# Editing a minibinder against a MerR regulator

The target is a DNA-binding transcriptional MerR regulator from Actinomycetes.

Target sequence: MTDRHERTITIGELAARTGLSVRAVRYYEQHGLLPAVRTSAGHRRFDPEAAETVRRIRLFLDAGLPLAIVARVLPCFEGGDRLASCVADYLDEHMDSLARRMEELDEQRGTLQRLQELVVA

Starting binder: PSEALAAVEAAVEARDGDEDDEDEDPADRAMFLRNVTNNSRYFSEHGDSEENIRSFFRGEPAVPSKETLRLAGEILARDFPGLLPIFAEVLAE

Here is the predicted structure of the unmutated complex.
């Protein structure tokens, strides 16, 4: 009995544990975010800890980080919810991007409000 | 439509389409399109090598349907037109 098969989970099990579809798990695996090994029959097998990796991926994606950056910063997690300093510049850059976008949206909203004031009967 | 958007449509039409919109979970479509938007914004703001941009766009066919790929093309044409030709080239591979 091989240790790998007893300690790994299928794509369906990972999807069920994480609330993702199988397609979403494939998508993350194909982008290098979730390592998988193949059985002799060619099926994907994942470490049981992949469910925690999915939680971490979702944390970054919920913040709006691009997949290209998420792949680079996932190794910066140090046990639990701690983040090493290697991610700091990426987070600072993203915060600046969010701030610029918030300002642009607020300006658009202000312009729309002024236009609404011109529409009077 | 732009020359690049027409190239996207032609490339999408030529792909094997086992996963049309009827088979695609709406949550998966939303996830894919959000990632296209977020990564394209990053590429536009910070620049990146063309290889990295292409690698991102080489999403596996198993996730996005042809309809979702067309929607991605429309987002790029509207909001990130400089990336649209790269997307078209990747789809044609």
């Amino acid at each position: 009995m091989t240790d790998r098969h007893e300690r790994t989970i299928t794509i369906g099990e990972l999807a069920a544990r994480t609330g993702l579809s199988v397609r979403a798990v494939r998508y993350y695996e194909q982008h290098g975010l979730l390592p998988a090994v193949r059985t002799s029959a060619g099926h994907r097998r994942f470490d049981p800890e992949a469910a925690e990796t999915v939680r971490r991926i979702r944390l970054f994606l919920d913040a709006g980080l691009p997949l290209a950056i998420v792949a680079r910063v996932l190794p910066c997690f140090e046990g639990g919810d701690r983040l090493a300093s290697c991610v700091a510049d990426y987070l600072d850059e993203h915060m600046d991007s969010l701030a610029r976008r918030m300002e642009e949206l607020d300006e658009q909203r202000g312009t729309l409000q002024r236009l609404q004031e011109l529409v009077v009967a | 439509p732009s020359e690049a958007l027409a190239a996207v449509e032609a490339a999408v039409e030529a792909r094997d389409g086992d996963e049309d919109d009827e088979d695609e979970d709406p949550a998966d479509r939303a996830m894919f399109l959000r990632n296209v938007t977020n990564n394209s914004r990053y590429f536009s703001e910070h620049g990146d090598s063309e290889e990295n941009i292409r690698s991102f766009f080489r999403g596996e066919p198993a996730v996005p349907s042809k309809e979702t790929l067309r929607l991605a093309g429309e987002i790029l044409a509207r909001d990130f037109p400089g990336l649209l030709p790269i997307f078209a080239e990747v789809l044609a591979e």

Every structure and binding outcome here is computed, not measured.

Trial 1. The E45Y and D48N edits seem to hurt predicted binding relative to the starting design, our first reference. In the binder, Glu45 on helix 3 forms a salt bridge with target Arg100 and a hydrogen bond with target Ser97, while Asp48, in the following loop, pairs with target Arg72. Both replacements are neutral, so lost charge pairing is a plausible cause, though the variant cannot be placed reliably on the target.

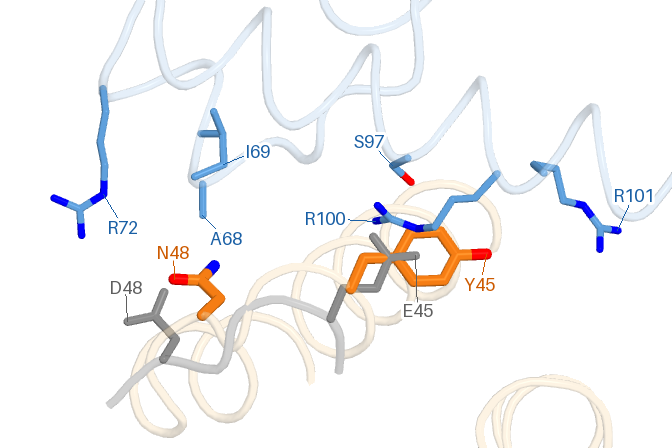
E45Y and D48N near target Arg72, Ser97 and Arg100, with old side chains gray, new ones orange and target residues blue. In every panel, a dashed line is a polar contact in that particular model; the discussion ignores those that don't recur across predictions.

Trial 2. F56R versus the reference: the predicted advantage goes to the reference. Phe56, on binder helix 4, rests against target His31 and Leu67. The arginine variant has no dependable bound structure, perhaps because a flexible, charged chain is a poor substitute for a ring beside leucine.

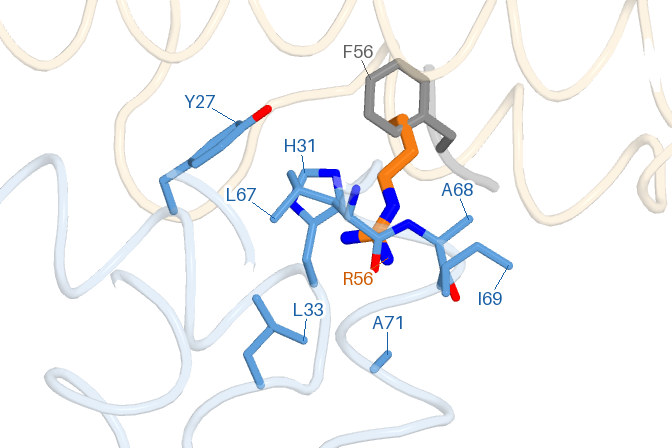
F56R overlaid on the earlier pose, near target His31 and Leu67.

Trial 3. Carrying D28N and N39K, the binder forms a weaker predicted interaction than the reference. On binder helix 3, Asp28 hydrogen-bonds to target Ser21 and lies against Arg23. Binder Asn39 touches target Pro66 and Leu67 and hydrogen-bonds to the backbone of Leu67 and Ala68. The variant's placement is uncertain, and either removing a negative charge near arginine or crowding that backbone with lysine could be responsible.

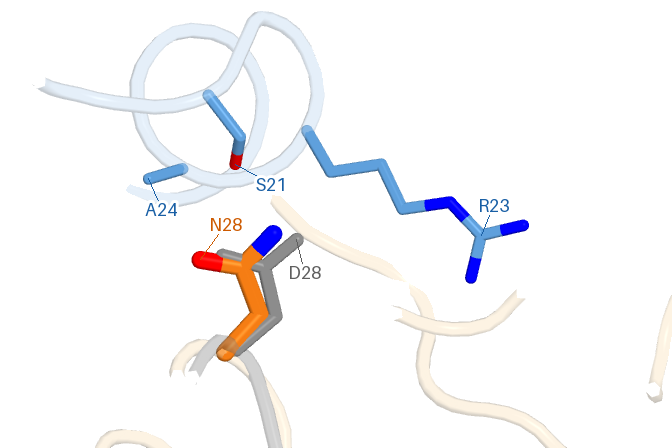
D28N overlaid on the earlier pose, near target Ser21, Arg23 and Ala24.

Trial 4. With M31S, predicted binding comes out weaker than for the reference. Met31, on binder helix 3, nestles against target Ala24, Tyr27 and Tyr28. Small, polar serine probably cannot cover this hydrophobic patch, and no convincing complex emerges.

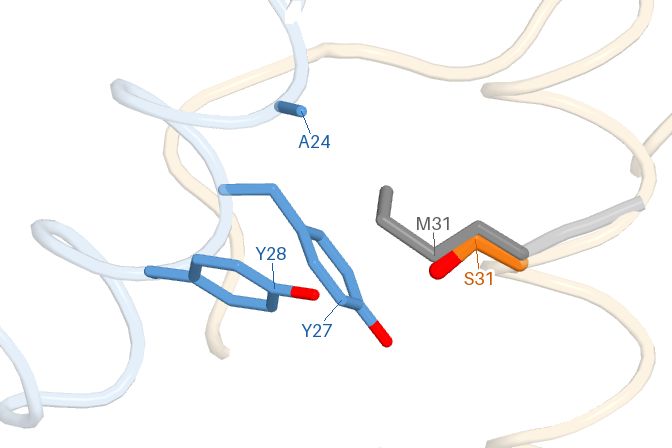
M31S overlaid on the earlier pose, near target Ala24, Tyr27 and Tyr28.

Trial 5. The M31Y and E60D edits seem to hurt predicted binding, leaving the binder's position unresolved. Glu60, on binder helix 4, has no consistent target contact in the reference. A rigid tyrosine may fit the patch less well than pliable methionine, but the two edits' effects cannot be separated here.

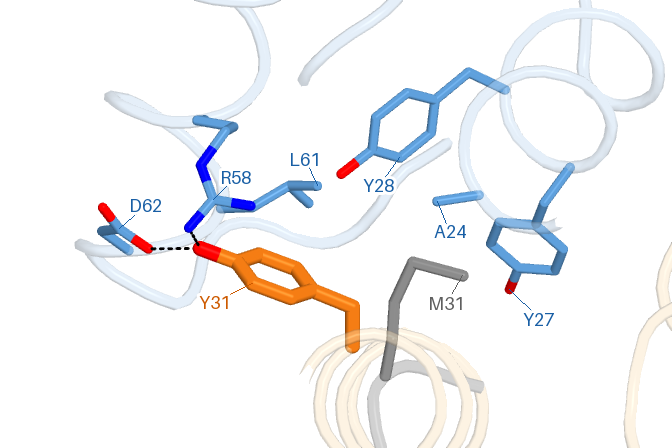
M31Y with target Ala24, Tyr27, Tyr28 and Leu61 nearby.

Trial 6. N38F and V63L versus the reference: the prediction favors the reference. Asn38, on binder helix 3, sits against target Gly64, and the binder's loop residue Val63 hydrogen-bonds through its backbone to target Arg23. Both replacements add bulk and might crowd these close approaches, although the variant yields no trustworthy arrangement to inspect.

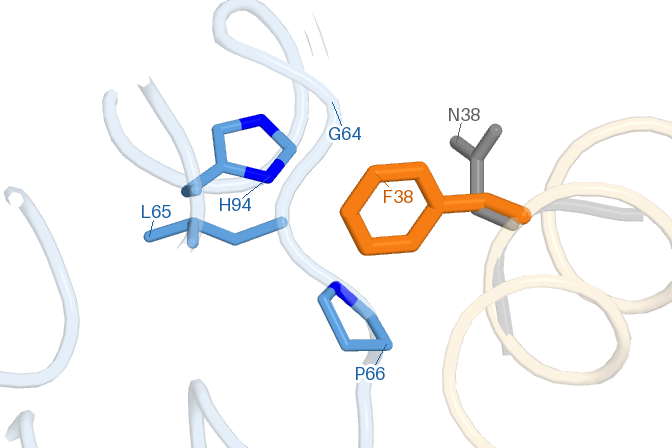
N38F overlaid on the earlier pose, near target Gly64 and Pro66.

Trial 7. Carrying N39T and H46F, both on helix 3, the binder forms a stronger predicted interaction than the reference. Like the asparagine, Thr39 touches target Pro66 and hydrogen-bonds to the Leu67 backbone, but it now rests against Ala68 instead of bonding to it. Binder Phe46 lies against target Glu93, which histidine only grazed, and binder Glu24 gains contact with target Arg23. A snugger fit may explain the gain, though neither edit can take sole credit. This variant becomes the reference.

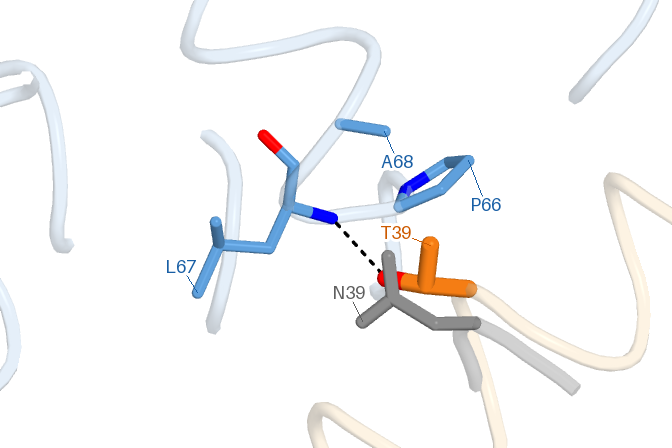
N39T beside target Pro66, Leu67 and Ala68.

Trial 8. With E60D, predicted binding comes out weaker than for the reference. In the updated reference, binder Glu60 lies against target Tyr27 and His31 and hydrogen-bonds to Tyr27. Aspartate touches and hydrogen-bonds to target Gln30 instead. It keeps the charge but is one carbon shorter, suggesting that reach matters.

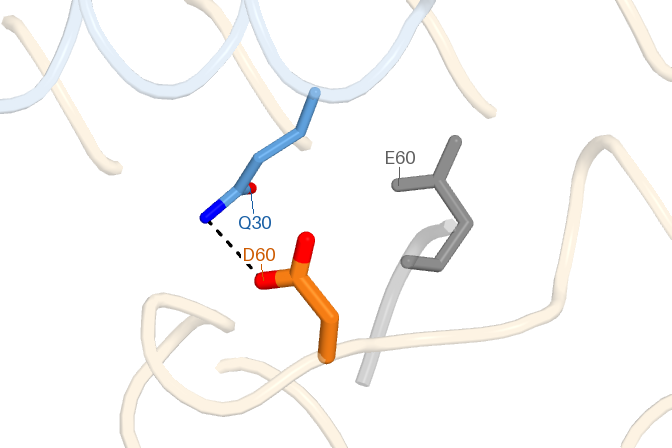
E60D near target Gln30, with the old binder overlaid on the new pose.

Trial 9. The V36F edit seems to help predicted binding. Neither valine nor phenylalanine at this helix 3 position touches the target consistently, and binder Glu24 loses its contact with target Arg23. The contacts do not explain the improvement. Phe36 joins Thr39 and Phe46 in the reference.

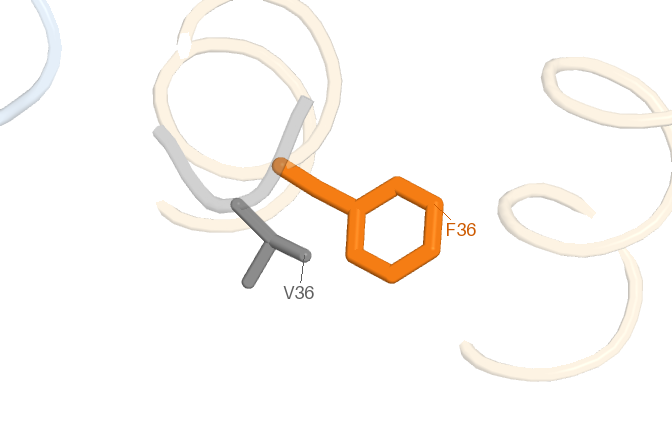
V36F, with no target residue close enough to draw.

Trial 10. D28V and E60Q versus the reference: a large predicted advantage to the reference. Binder Asp28 hydrogen-bonds to target Ser21, which valine's side chain cannot do, while binder Glu60 now only brushes target Tyr27 and His31. The variant finds no reliable binding position. As in trial 3, losing Asp28 is a suspect, but again it is not the only edit.

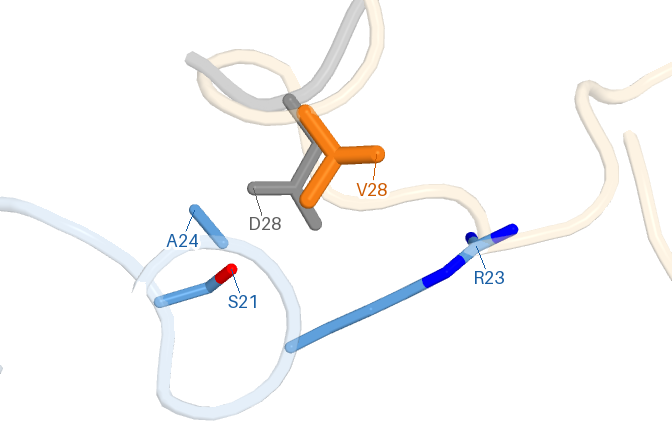
D28V overlaid on the earlier pose, near target Ser21, Arg23 and Ala24.

Trial 11. Carrying E60D, this time alongside Phe36, the binder forms a weaker predicted interaction than the reference. Aspartate trades glutamate's light touch on target Tyr27 and His31 for contact with Gln30 and a salt bridge to Arg26. Elsewhere, binder Asp28 and Ala62 engage target Arg23, and binder Asn35 meets target Tyr27. These additions leave the loss unexplained, and show that new contacts need not mean a better design.

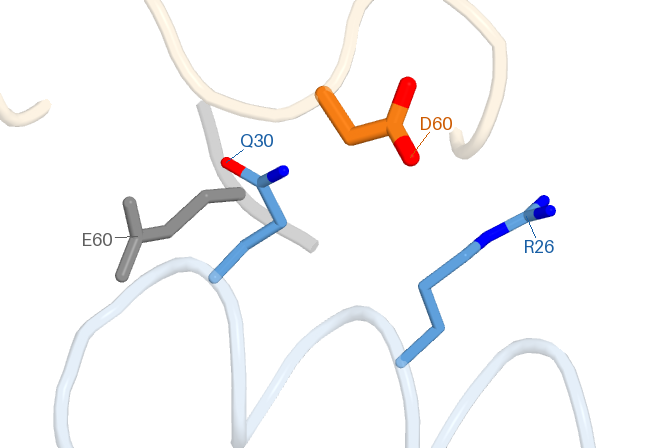
E60D near target Arg26 and Gln30, with the old binder overlaid on the new pose.

Trial 12. With N35Q and T39V, predicted binding comes out far weaker than for the reference. Asn35, on binder helix 3, touches target Leu61 and Leu67 and hydrogen-bonds to the Leu67 backbone, while binder Thr39 only skims target Pro66 in this reference. Glutamine may overshoot that backbone, and valine lacks threonine's hydroxyl. With no credible complex for the variant, both explanations remain tentative.

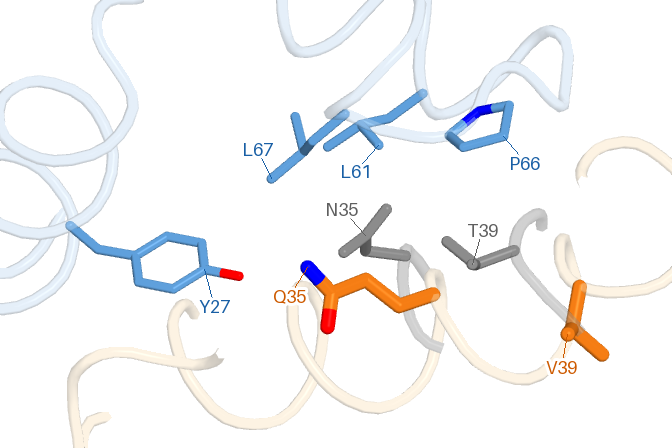
N35Q and T39V overlaid on the earlier pose, near target Leu61, Pro66 and Leu67.

Trial 13. The P61V edit seems to help predicted binding. Pro61, on binder helix 4, touches target Gln30, whereas valine has no lasting target contact. The gains appear elsewhere: binder Asp20 makes a backbone hydrogen bond to target Arg23, and binder Glu24 settles against that arginine in a salt bridge. Removing proline's backbone constraint may let the binder seat differently. Val61 is carried into the reference.

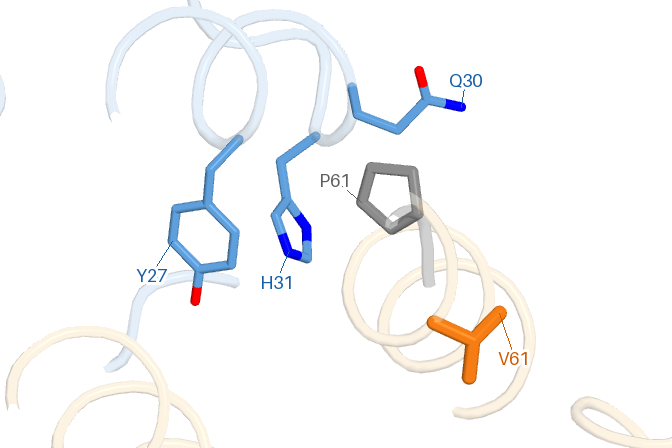
P61V near target Tyr27, Gln30 and His31.

Trial 14. E24W versus the reference: the predicted advantage goes to the reference by a wide margin. In this binder loop, tryptophan still touches target Arg23 but cannot form glutamate's salt bridge. Binder Asp20 and Phe32 also lose Arg23, and binder Met31 loses target Tyr28, although binder Asn35 gains target Tyr27. The charge pair probably helps hold this region together.

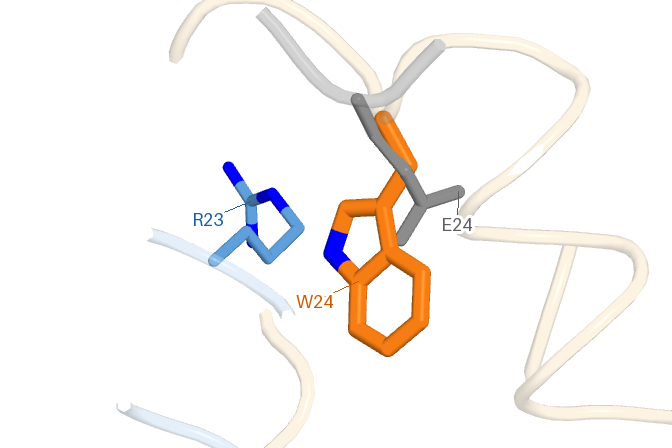
E24W beside target Arg23.

Trial 15. Carrying F46M, the binder forms a predicted interaction that roughly matches the reference's. Methionine makes only slight contact with target Glu93, where phenylalanine sat more closely. Hydrogen bonds from binder Tyr42 to target Glu93 and from binder Glu45 to target Ser97 also disappear. This edge of the interface appears forgiving, and the reference keeps Phe46.

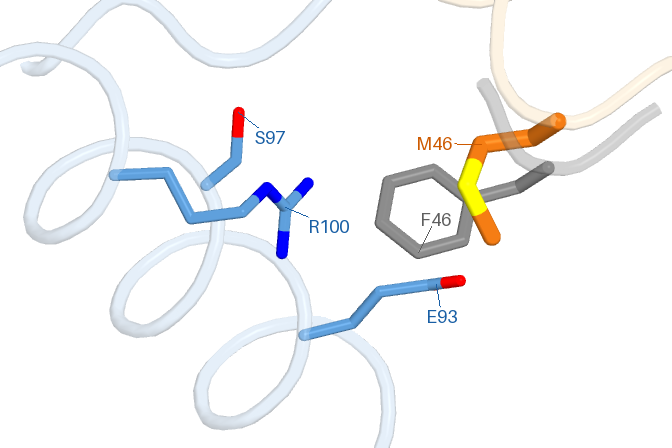
F46M near target Glu93, Ser97 and Arg100.

Trial 16. With F32L and R41M, both on binder helix 3, predicted binding comes out far weaker than for the reference. Phe32 spans target Arg23 and Tyr27, but leucine reaches only Tyr27. Met41 keeps arginine's contact with target Arg101 while removing a like-charge pairing, which should be favorable. Binder Met31 and Pro64 lose target Tyr28 and Tyr27, respectively, while binder Asp28 gains target Arg23 and binder Asn35 gains target Tyr27. The missing ring is the likelier cause, though neither edit is tested alone.

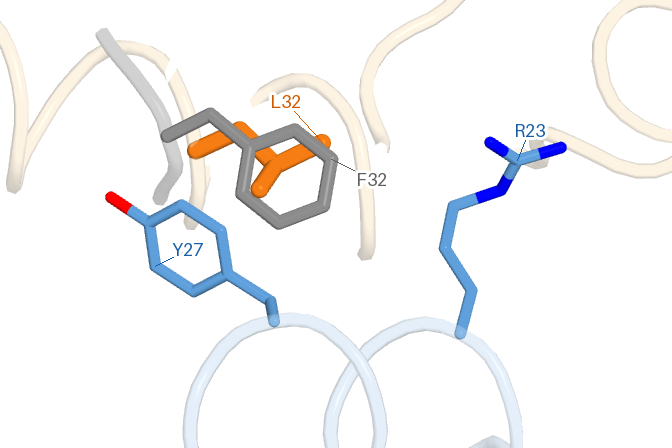
F32L beside target Arg23 and Tyr27.

The best design overall comes from trial 13 and carries V36F, N39T, H46F and P61V. Its predicted binding is far better than the starting design's, and its interface is modelled with confidence.

Final binder: PSEALAAVEAAVEARDGDEDDEDEDPADRAMFLRNFTNTSRYFSEFGDSEENIRSFFRGEVAVPSKETLRLAGEILARDFPGLLPIFAEVLAE

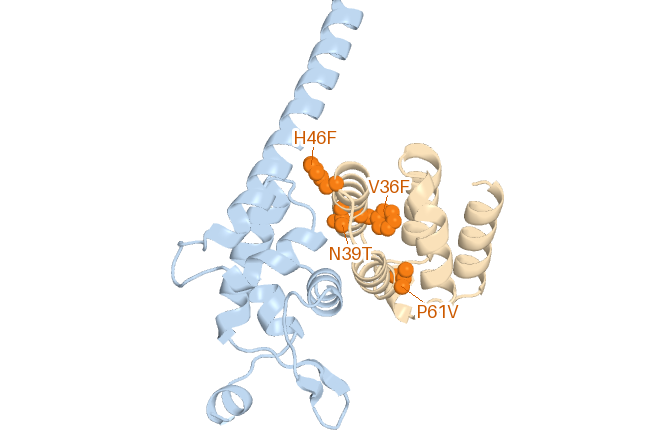
The final complex, with the target pale blue, the binder pale orange and side chains that differ from the start as orange spheres.

For this target, the predictions favor hydrophobic cover around its Tyr27, Tyr28, His31 and Leu67, supplied by binder Met31, Phe32 and Phe56. They favor compact polar residues, binder Asn35 and Thr39, beside target Leu67. Acidic partners suit the target's arginines: binder Glu24 for Arg23 has the clearest support, while Glu45 for Arg100, Asp48 for Arg72 and Asp28 near Ser21 and Arg23 rest on paired edits.

The predictions also prefer glutamate to aspartate at binder position 60, accept phenylalanine or methionine at 46, and reward Phe36 and Val61, which have no consistent target contact. They argue against a small polar residue at binder position 31, a positive charge at 56, and trading the acid at 24 for aromatic bulk.